Ranking minibinder variants against the VPS9 domain of mouse Ras and Rab interactor 3

The target was the VPS9 domain of Ras and Rab interactor 3 from Mus musculus: HSRDGSLQQLKENQLVVLATTTTDLGVTTSVPEVAVMEKILQKLTSMHKAYSPGKKISILLKTCKLIYDSMALGNPGKPYGADDFLPVLMYVLARSNLTEMLLNVEYMMELMDPALQLGEGSYYLTTTYGALEHIKNYDKITVT

The starting minibinder, 63 residues long: DNIQLEKDLIKLIKRKIRMNQKKVKDLEKSPEDNKKDIAYYKRLVRMYRQLLADFERLLKKEQ

Computed backbone of the complex, before any changes:
């Protein structure tokens, strides 16, 4: 029930985010170039097909590192935090299969064993869940 | 309720901070053996605190 409503809200707001400029999303760095975006989307497809939560988390970590690398290439020497990363992650996710993304993130969070609950993988999983919630709650405000 | 989902996310992030701080405390029982791991998990605590601040600001704006 709540998953069905959550997924519907994600799908509706996916269109809003796709129509939103990078500036209005809050991107202050760079989004991945086309070739890098294709690689990212292929990795996300591989993550969705992988059997184990550990493998999925490993692929997610590598995907997030590609996003960070794209930010660094466009903005050398600039320090990065979560507030720089989240808008770019939203940009990437909105161009992906959000149904599969939500299902796989919830799967990883539900079935993650204690050894996987620590470390960078768990951080990026938490951040990705937060980005999905941000998309679901996204409200584009027209500003004059 | 989207506000409740944002509150639940903040609780999750706070739990992750506590887990990583506990890991740091455990590693500090043998600090010379665990120097690199201590630095690693302290960095994760800082990363989670930045994330927490972002979602707390977002929740405040939505209320």
């Amino acid at each position: 029930h709540s998953r069905d409503g959550s997924l519907q809200q994600l799908k509706e707001n996916q269109l809003v985010v796709l129509a939103t400029t990078t500036t209005d999303l809050g991107v202050t760095t760079s989004v991945p170039e086309v070739a890098v975006m294709e690689k990212i989307l292929q990795k996300l497809t591989s993550m969705h097909k992988a059997y184990s939560p550990g493998k999925k988390i490993s692929i997610l970590l590598k995907t997030c590192k590609l996003i960070y690398d794209s930010m660094a290439l466009g903005n050398p020497g600039k320090p990065y935090g979560a507030d720089d990363f989240l808008p770019v992650l939203m940009y990437v996710l909105a161009r992906s299969n959000l149904t599969e993304m939500l299902l796989n993130v919830e799967y990883m969070m539900e079935l993650m064993d204690p050894a996987l609950q620590l470390g960078e993988g768990s951080y990026y999983l938490t951040t990705t869940y937060g980005a999905l919630e941000h998309i679901k709650n996204y409200d584009k405000i027209t500003v004059t | 309720d989207n506000i409740q989902l944002e509150k639940d996310l903040i609780k999750l992030i706070k739990r992750k901070i506590r887990m990583n701080q506990k890991k740091v405390k455990d590693l500090e029982k043998s600090p010379e053996d665990n120097k690199k791991d201590i630095a690693y998990y302290k960095r994760l605590v800082r990363m989670y605190r930045q994330l927490l601040a972002d979602f707390e600001r977002l929740l405040k704006k939505e209320q």

All structures and binding effects here are model predictions, so experiments might show something different.

1. The bottom line on D1S was improved predicted binding over the starting design. Neither aspartate nor serine held a steady target contact from this loop position at the binder's N-terminus. Elsewhere, binder L12 and Y41 settled against target T126 and L118, respectively, while binder Y40 left target G119. The swap removed a negative charge, but the contacts offered no direct explanation for the gain. This candidate became the reference, the design on which the next swaps were made and against which they were judged.

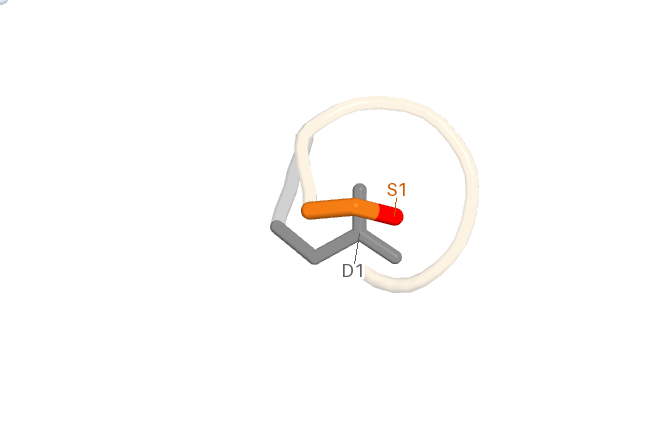
D1S, with the old side chain gray and the new one orange; target residues, blue in close-ups, are too distant to appear here. Dashes in these pictures mark polar contacts in a single prediction; only those that persist from model to model count as bonds in the text.

2. The candidate with L5G and E6V was built from the reference and came out as a far stronger predicted binder. In helix 1, binder position 5 only grazed target E133 before and after, while position 6 went from brushing target H134 and N137 to brushing E133 and N137. Such faint contacts hardly explained so large a gain. Removing an acid near target E133 may have helped, but neither swap was tested alone. Both were carried forward.

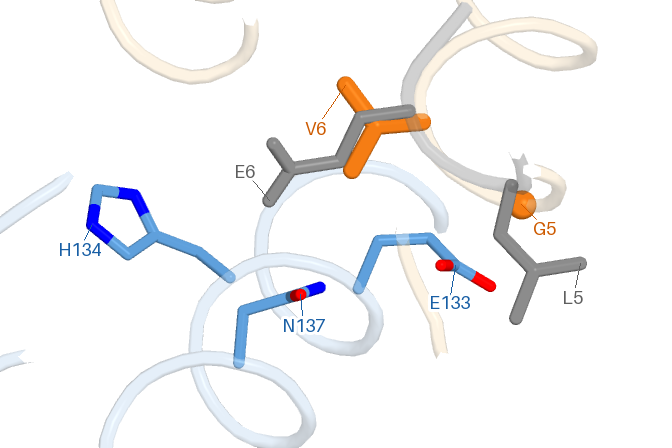
L5G and E6V beside target E133, H134 and N137.

3. Given G5R, the candidate was expected to surpass the reference slightly in binding. Where glycine had scarcely reached target E133, arginine lay against it and formed a salt bridge. It also brought its positive charge near target K136, which may have offset part of the benefit. R5 joined the reference.

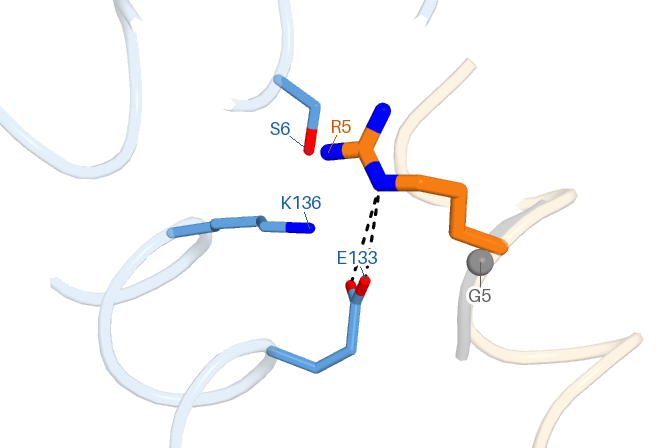
G5R with target S6, E133 and K136.

4. Y48R appeared to impair predicted binding severely. In helix 2, the binder's tyrosine had rested against target Y123 and T126 and hydrogen-bonded to the Y123 backbone. Arginine still met Y123 but gave up T126, bonding instead to the backbone of target Q117 and G119. A flexible, charged side chain was probably a poor substitute for a broad ring here, even with new hydrogen bonds. Y48 stayed.

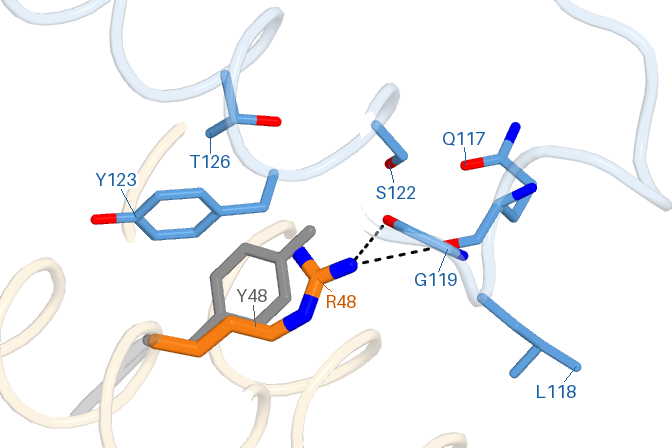
Y48R among target Q117, L118, G119, S122, Y123 and T126.

5. When L9F was assessed, the modelled binder performed much like the reference. Leucine in helix 1 had contacted target Y129, and the larger phenylalanine reached T126 and G130 as well. Meanwhile, binder K16 lost its hydrogen bond to the target Q117 backbone, and binder L51 lost contact with target T127. The gains and losses may have cancelled, and the swap was not kept.

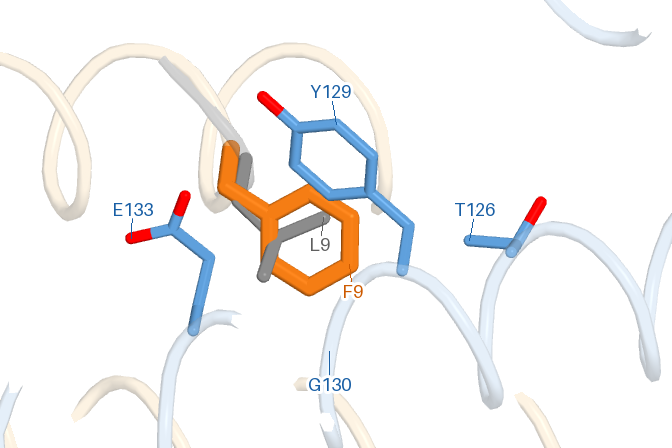
L9F near target T126, Y129, G130 and E133.

6. With K16H and L51E introduced, predicted affinity fell sharply. Histidine in helix 1 preserved the lysine's hydrogen bond to target S122 but not the one to the Q117 backbone. In helix 2, leucine had nestled against target Y123, T126 and T127; glutamate contacted A82 and Y123 and hydrogen-bonded to both threonines. Burying a carboxylate can cost more than such bonds repay, although the loss could not be assigned to either swap alone. Both were dropped.

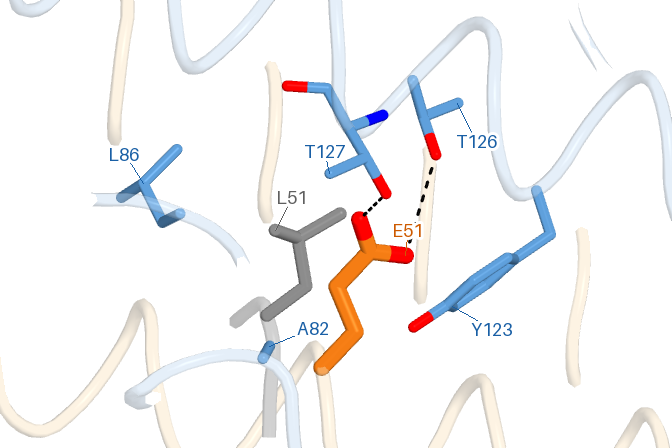
L51E with target A82, L86, Y123, T126 and T127.

7. The verdict on Y48W was essentially unchanged predicted binding. Tryptophan lacked the tyrosine's hydrogen bond to the target Y123 backbone, but it still covered Y123 and T126 and extended to S122. Set beside the arginine result, this suggested that aromatic packing mattered more at this helix 2 position than the hydrogen bond did. The reference kept its tyrosine.

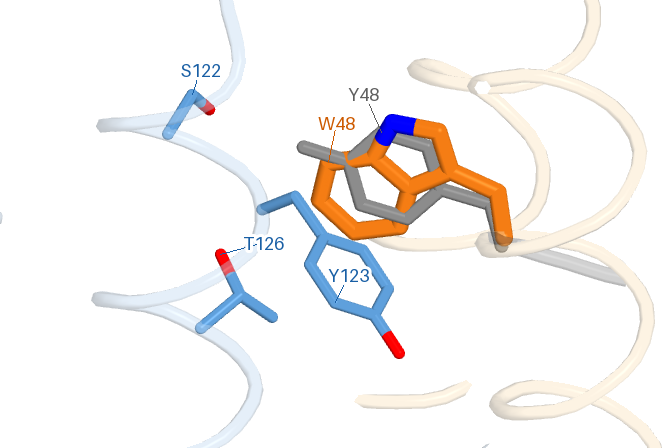
Y48W alongside target S122, Y123 and T126.

8. Built from the reference, the K23I candidate was predicted to bind neither more nor less strongly. The lysine in helix 1 had leaned on target L118, which the shorter, branched isoleucine only skimmed. Binder M19 also lost contact with L118, and binder K16 lost its bond to the target Q117 backbone. The design seemed to tolerate some loosening in this area. K23 remained.

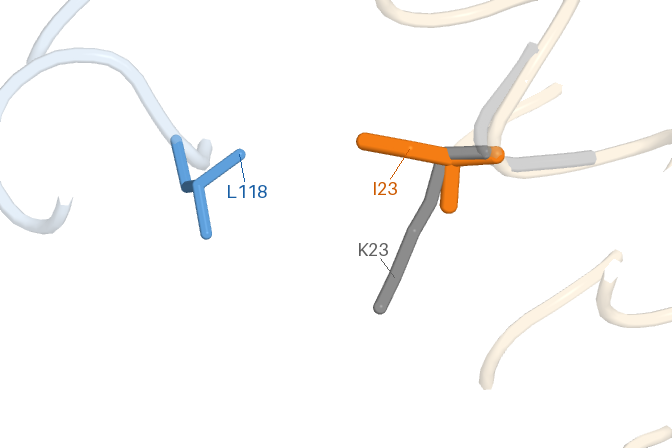
K23I next to target L118.

9. Given Y40E and R43Y, the candidate was expected to roughly equal the reference in binding. Both helix 2 residues had engaged target E120, Y40 through a hydrogen bond to its backbone and R43 through a salt bridge. Afterwards, binder E40 placed a like charge near E120 and Y43 hardly reached it. New contacts from binder L44 to target Y123 and binder M47 to target G81 may have compensated, or the E120 interactions may have been worth little. Neither swap was retained.

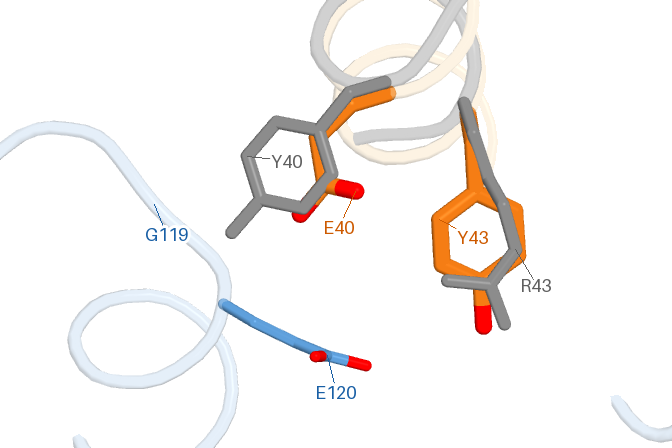
Y40E and R43Y with target G119 and E120.

10. D54Y appeared to improve computed binding slightly. The aspartate in helix 2 had contacted target L86 and hydrogen-bonded to H134, but it sat close to the target's negatively charged D83. Tyrosine kept the L86 contact and a hydrogen bond to H134 while adding packing against A82 and H134. Relief of repulsion and a larger contact surface were both plausible causes, even though binder F55 lost contact with H134. Y54 entered the reference.

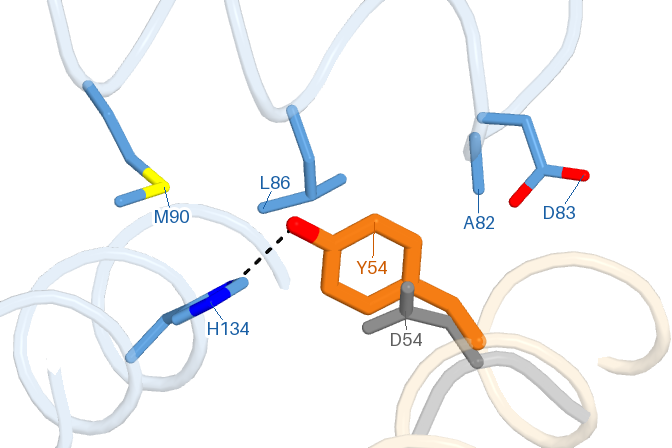
D54Y among target A82, D83, L86, M90 and H134.

11. On assessment of L58T, predicted binding matched that of the reference. Leucine, late in helix 2, had rested on target H134, and the smaller threonine made only glancing contact. Binder Y54 also stopped packing against H134, while binder F55 picked up target L86 and binder R5 hydrogen-bonded to target N137. The leucine contact therefore looked dispensable, but the swap offered no advantage and was set aside.

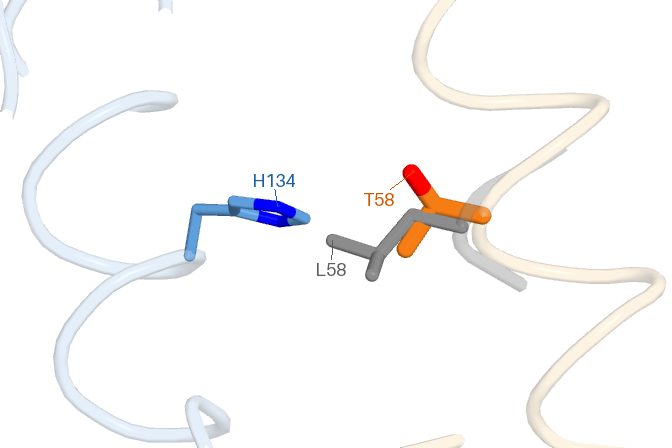
L58T beside target H134.

12. With R5E and Q50D in place, modelled affinity fell. Reversing the charge at binder position 5 made a salt bridge to target K136 but set an acid against target E133. In helix 2, Q50 had only brushed target Y80, G81 and A82, whereas aspartate contacted G81 and hydrogen-bonded to the A82 backbone. Repulsion from E133 was a reasonable suspect, though the acid at position 50 could also have contributed. The reference was unchanged.

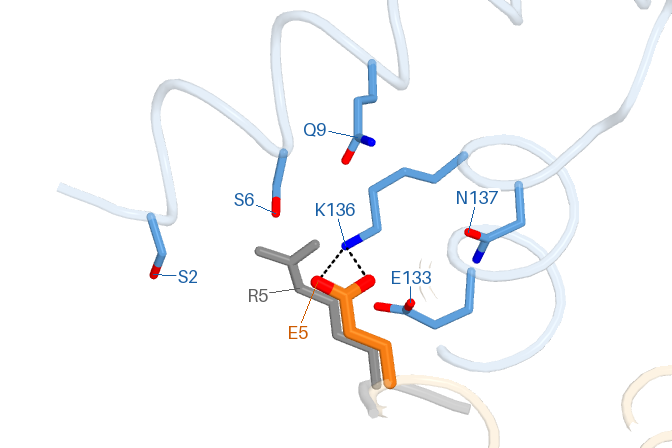
R5E with target S2, S6, Q9, E133, K136 and N137.

13. The upshot of L44N was slightly poorer predicted binding. Leucine in helix 2 had lain across target G119 and E120, where a loop runs into a helix. Asparagine traded that packing for a hydrogen bond to the target L118 backbone, and binder K16 lost its bond to the target Q117 backbone. The polar contact apparently did not quite replace the nonpolar coverage, and L44 stayed.

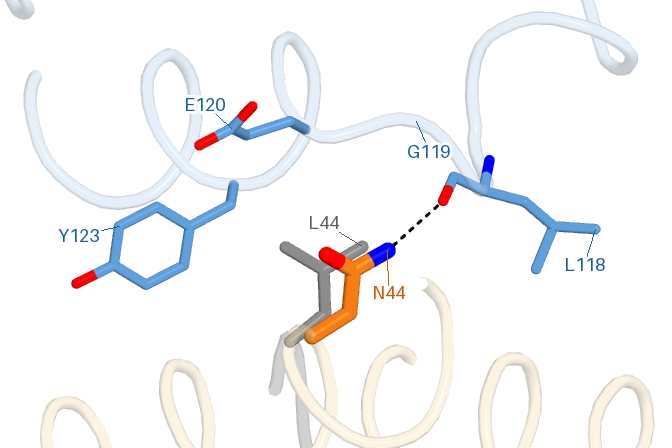
L44N near target L118, G119, E120 and Y123.

14. The candidate carrying K11R and R43E, made from the reference, was neither stronger nor weaker in predicted binding. Binder position 11 in helix 1 had no lasting target contact with either side chain. In this reference, R43 in helix 2 no longer held its salt bridge to target E120, and glutamate found no partner either. Tolerance of a charge reversal suggested that position 43 contributed little. Neither swap was carried forward.

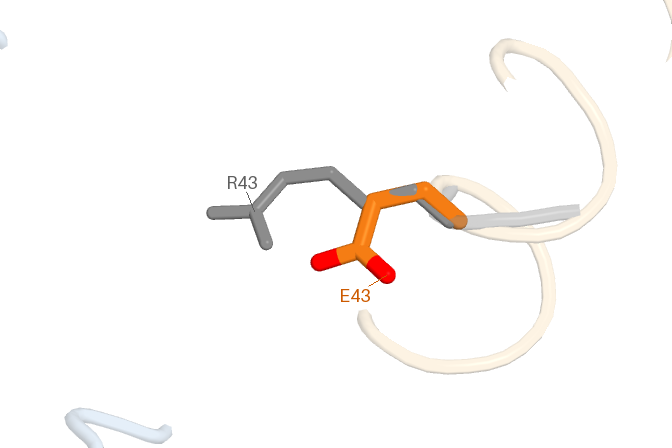
R43E, with no target residue near enough to be drawn.

15. Given K23M, the candidate was expected to bind about as well as the reference. Methionine, like isoleucine before it, made only marginal contact with target L118, against which the lysine had rested. Neither nonpolar replacement helped, so extra hydrophobicity at this helix 1 position seemed to offer little. The lysine was again retained.

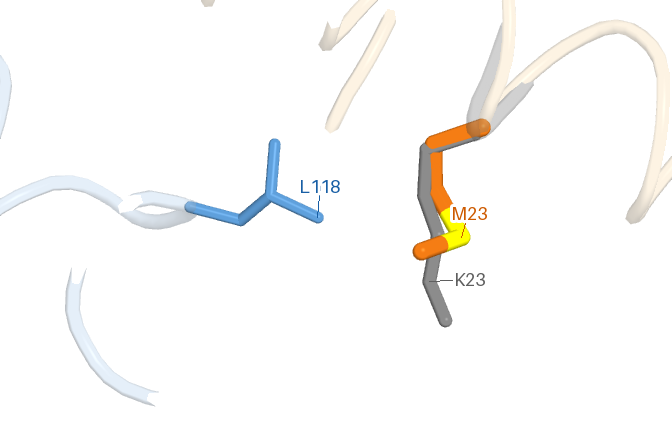
K23M next to target L118.

16. L51H and E62N together appeared to weaken predicted binding greatly. In helix 2, leucine had contacted target Y123 and T127, whereas histidine sat against T126 and T127. Binder Y54 also lost target A82, and binder L44 lost target E120. Near the binder's C-terminus, position 62 gave up only a faint contact with target N137. Position 51 was the likelier cause, since both candidates with a polar residue there fared badly, but each carried a second swap. The pair was discarded.

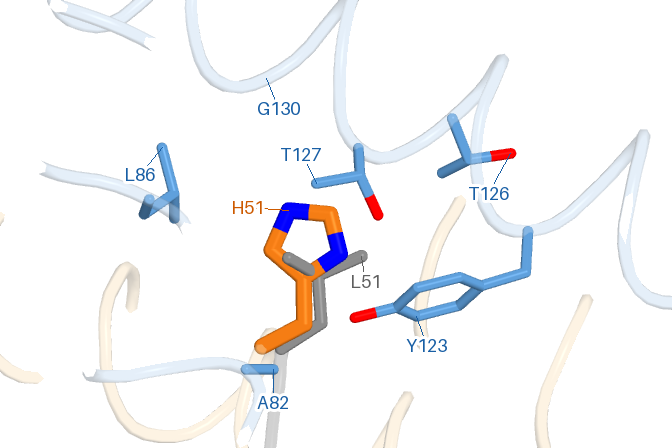
L51H among target A82, L86, Y123, T126, T127 and G130.

17. When Q50N was assessed, the binder was predicted to perform like the reference. Asparagine in helix 2 replaced the glutamine's light touch with packing against target G81 and a hydrogen bond to the A82 backbone, just as aspartate had. That pointed toward R5E as the problem in candidate 12, although a neutral asparagine could not test the effect of aspartate's charge. Q50 stayed.

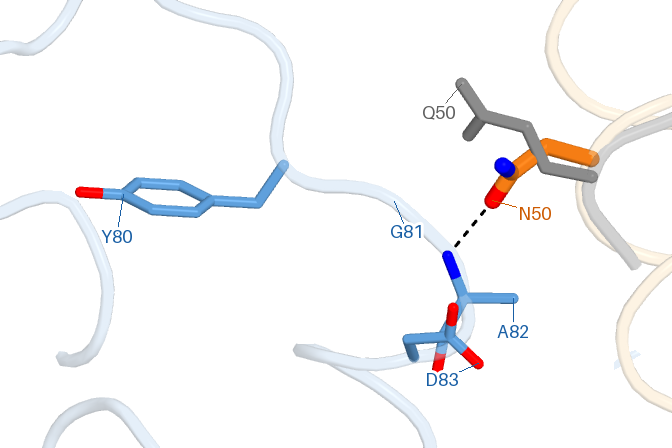
Q50N with target Y80, G81, A82 and D83.

18. With Y48F introduced, computed affinity held steady. Removing the hydroxyl eliminated the hydrogen bond to the target Y123 backbone, while the ring remained against Y123 and T126. Tyrosine, tryptophan and phenylalanine were thus all tolerated where arginine was not, supporting the inference that the aromatic surface did most of the work. The swap was not adopted.

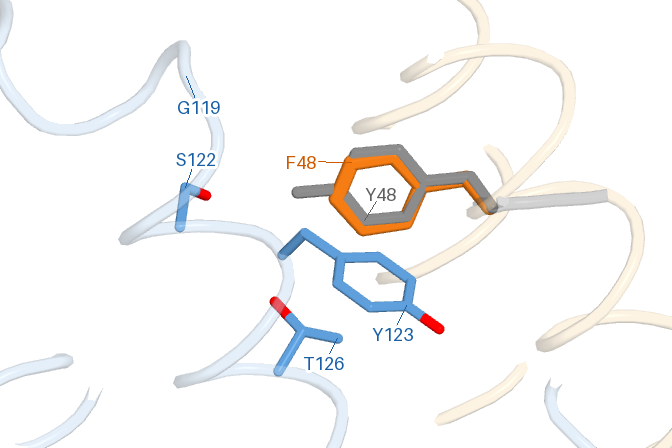
Y48F alongside target G119, S122, Y123 and T126.

19. The bottom line on F55W was no appreciable change in predicted binding. Phenylalanine in helix 2 had covered target G130, whose lack of a side chain leaves room for a ring. Tryptophan kept that contact and reached target H134, but binder Y54 stopped packing against H134. The larger ring may simply have redistributed contact between neighbours, and F55 was kept.

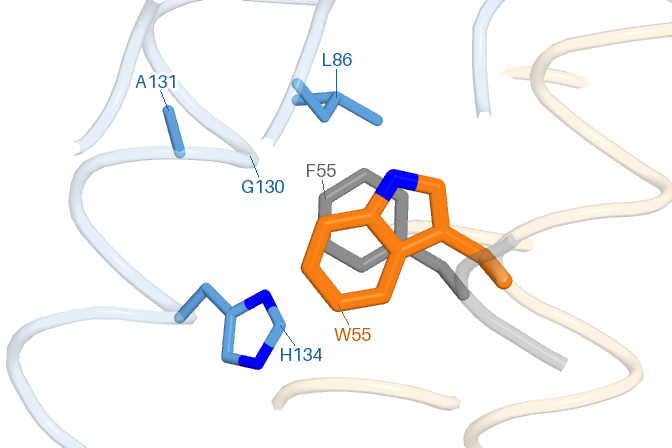
F55W near target L86, G130, A131 and H134.

The best design overall was candidate 10, which differed from the start by D1S, L5R (by way of glycine), E6V and D54Y. It had a confidently modelled interface and was predicted to bind far better than the starting design.

Its sequence: SNIQRVKDLIKLIKRKIRMNQKKVKDLEKSPEDNKKDIAYYKRLVRMYRQLLAYFERLLKKEQ

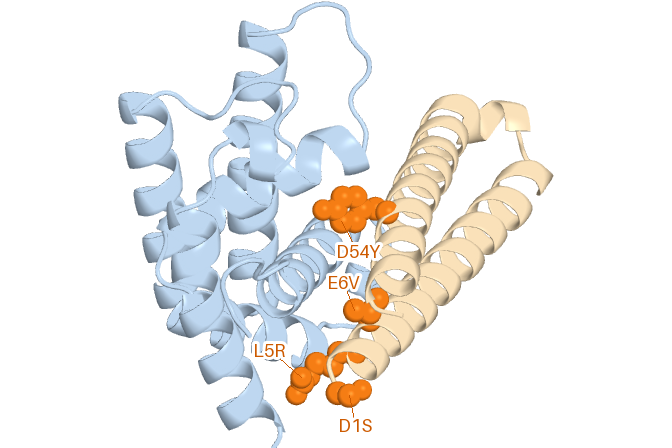
The whole final complex, with the target pale blue, the binder pale orange and the side chains that differ from the start shown as orange spheres.

Against this target, the predictions favored a nonpolar and aromatic face on binder helix 2. Position 48 called for an aromatic ring against target Y123 and T126, with the hydroxyl optional. Leucine was favored at 51, against target Y123 and T127, though that evidence came from paired swaps, and more mildly at 44, over target G119 and E120. Tyrosine was slightly preferable to aspartate at 54, among target A82, L86 and H134, and either phenylalanine or tryptophan served at 55, over target G130.

On helix 1, the predictions favored arginine at 5 near target E133 and accepted leucine or phenylalanine at 9 against target Y129. Valine at 6 belonged to the pair that gave the largest gain. Binder K16 bonded to target Q117 and S122 but was never changed alone, while binder M19, against target Q117 and L118, and M47 of helix 2, against target Y123, went untested. Binder positions 11, 23, 40, 43 and 58 tolerated the swaps tried.

The predictions argued against polar or charged side chains at binder positions 44, 48 and 51 and, more tentatively, against acids facing target D83 or E133. New hydrogen bonds did not rescue the candidates that gave up nonpolar side chains at the center of the interface.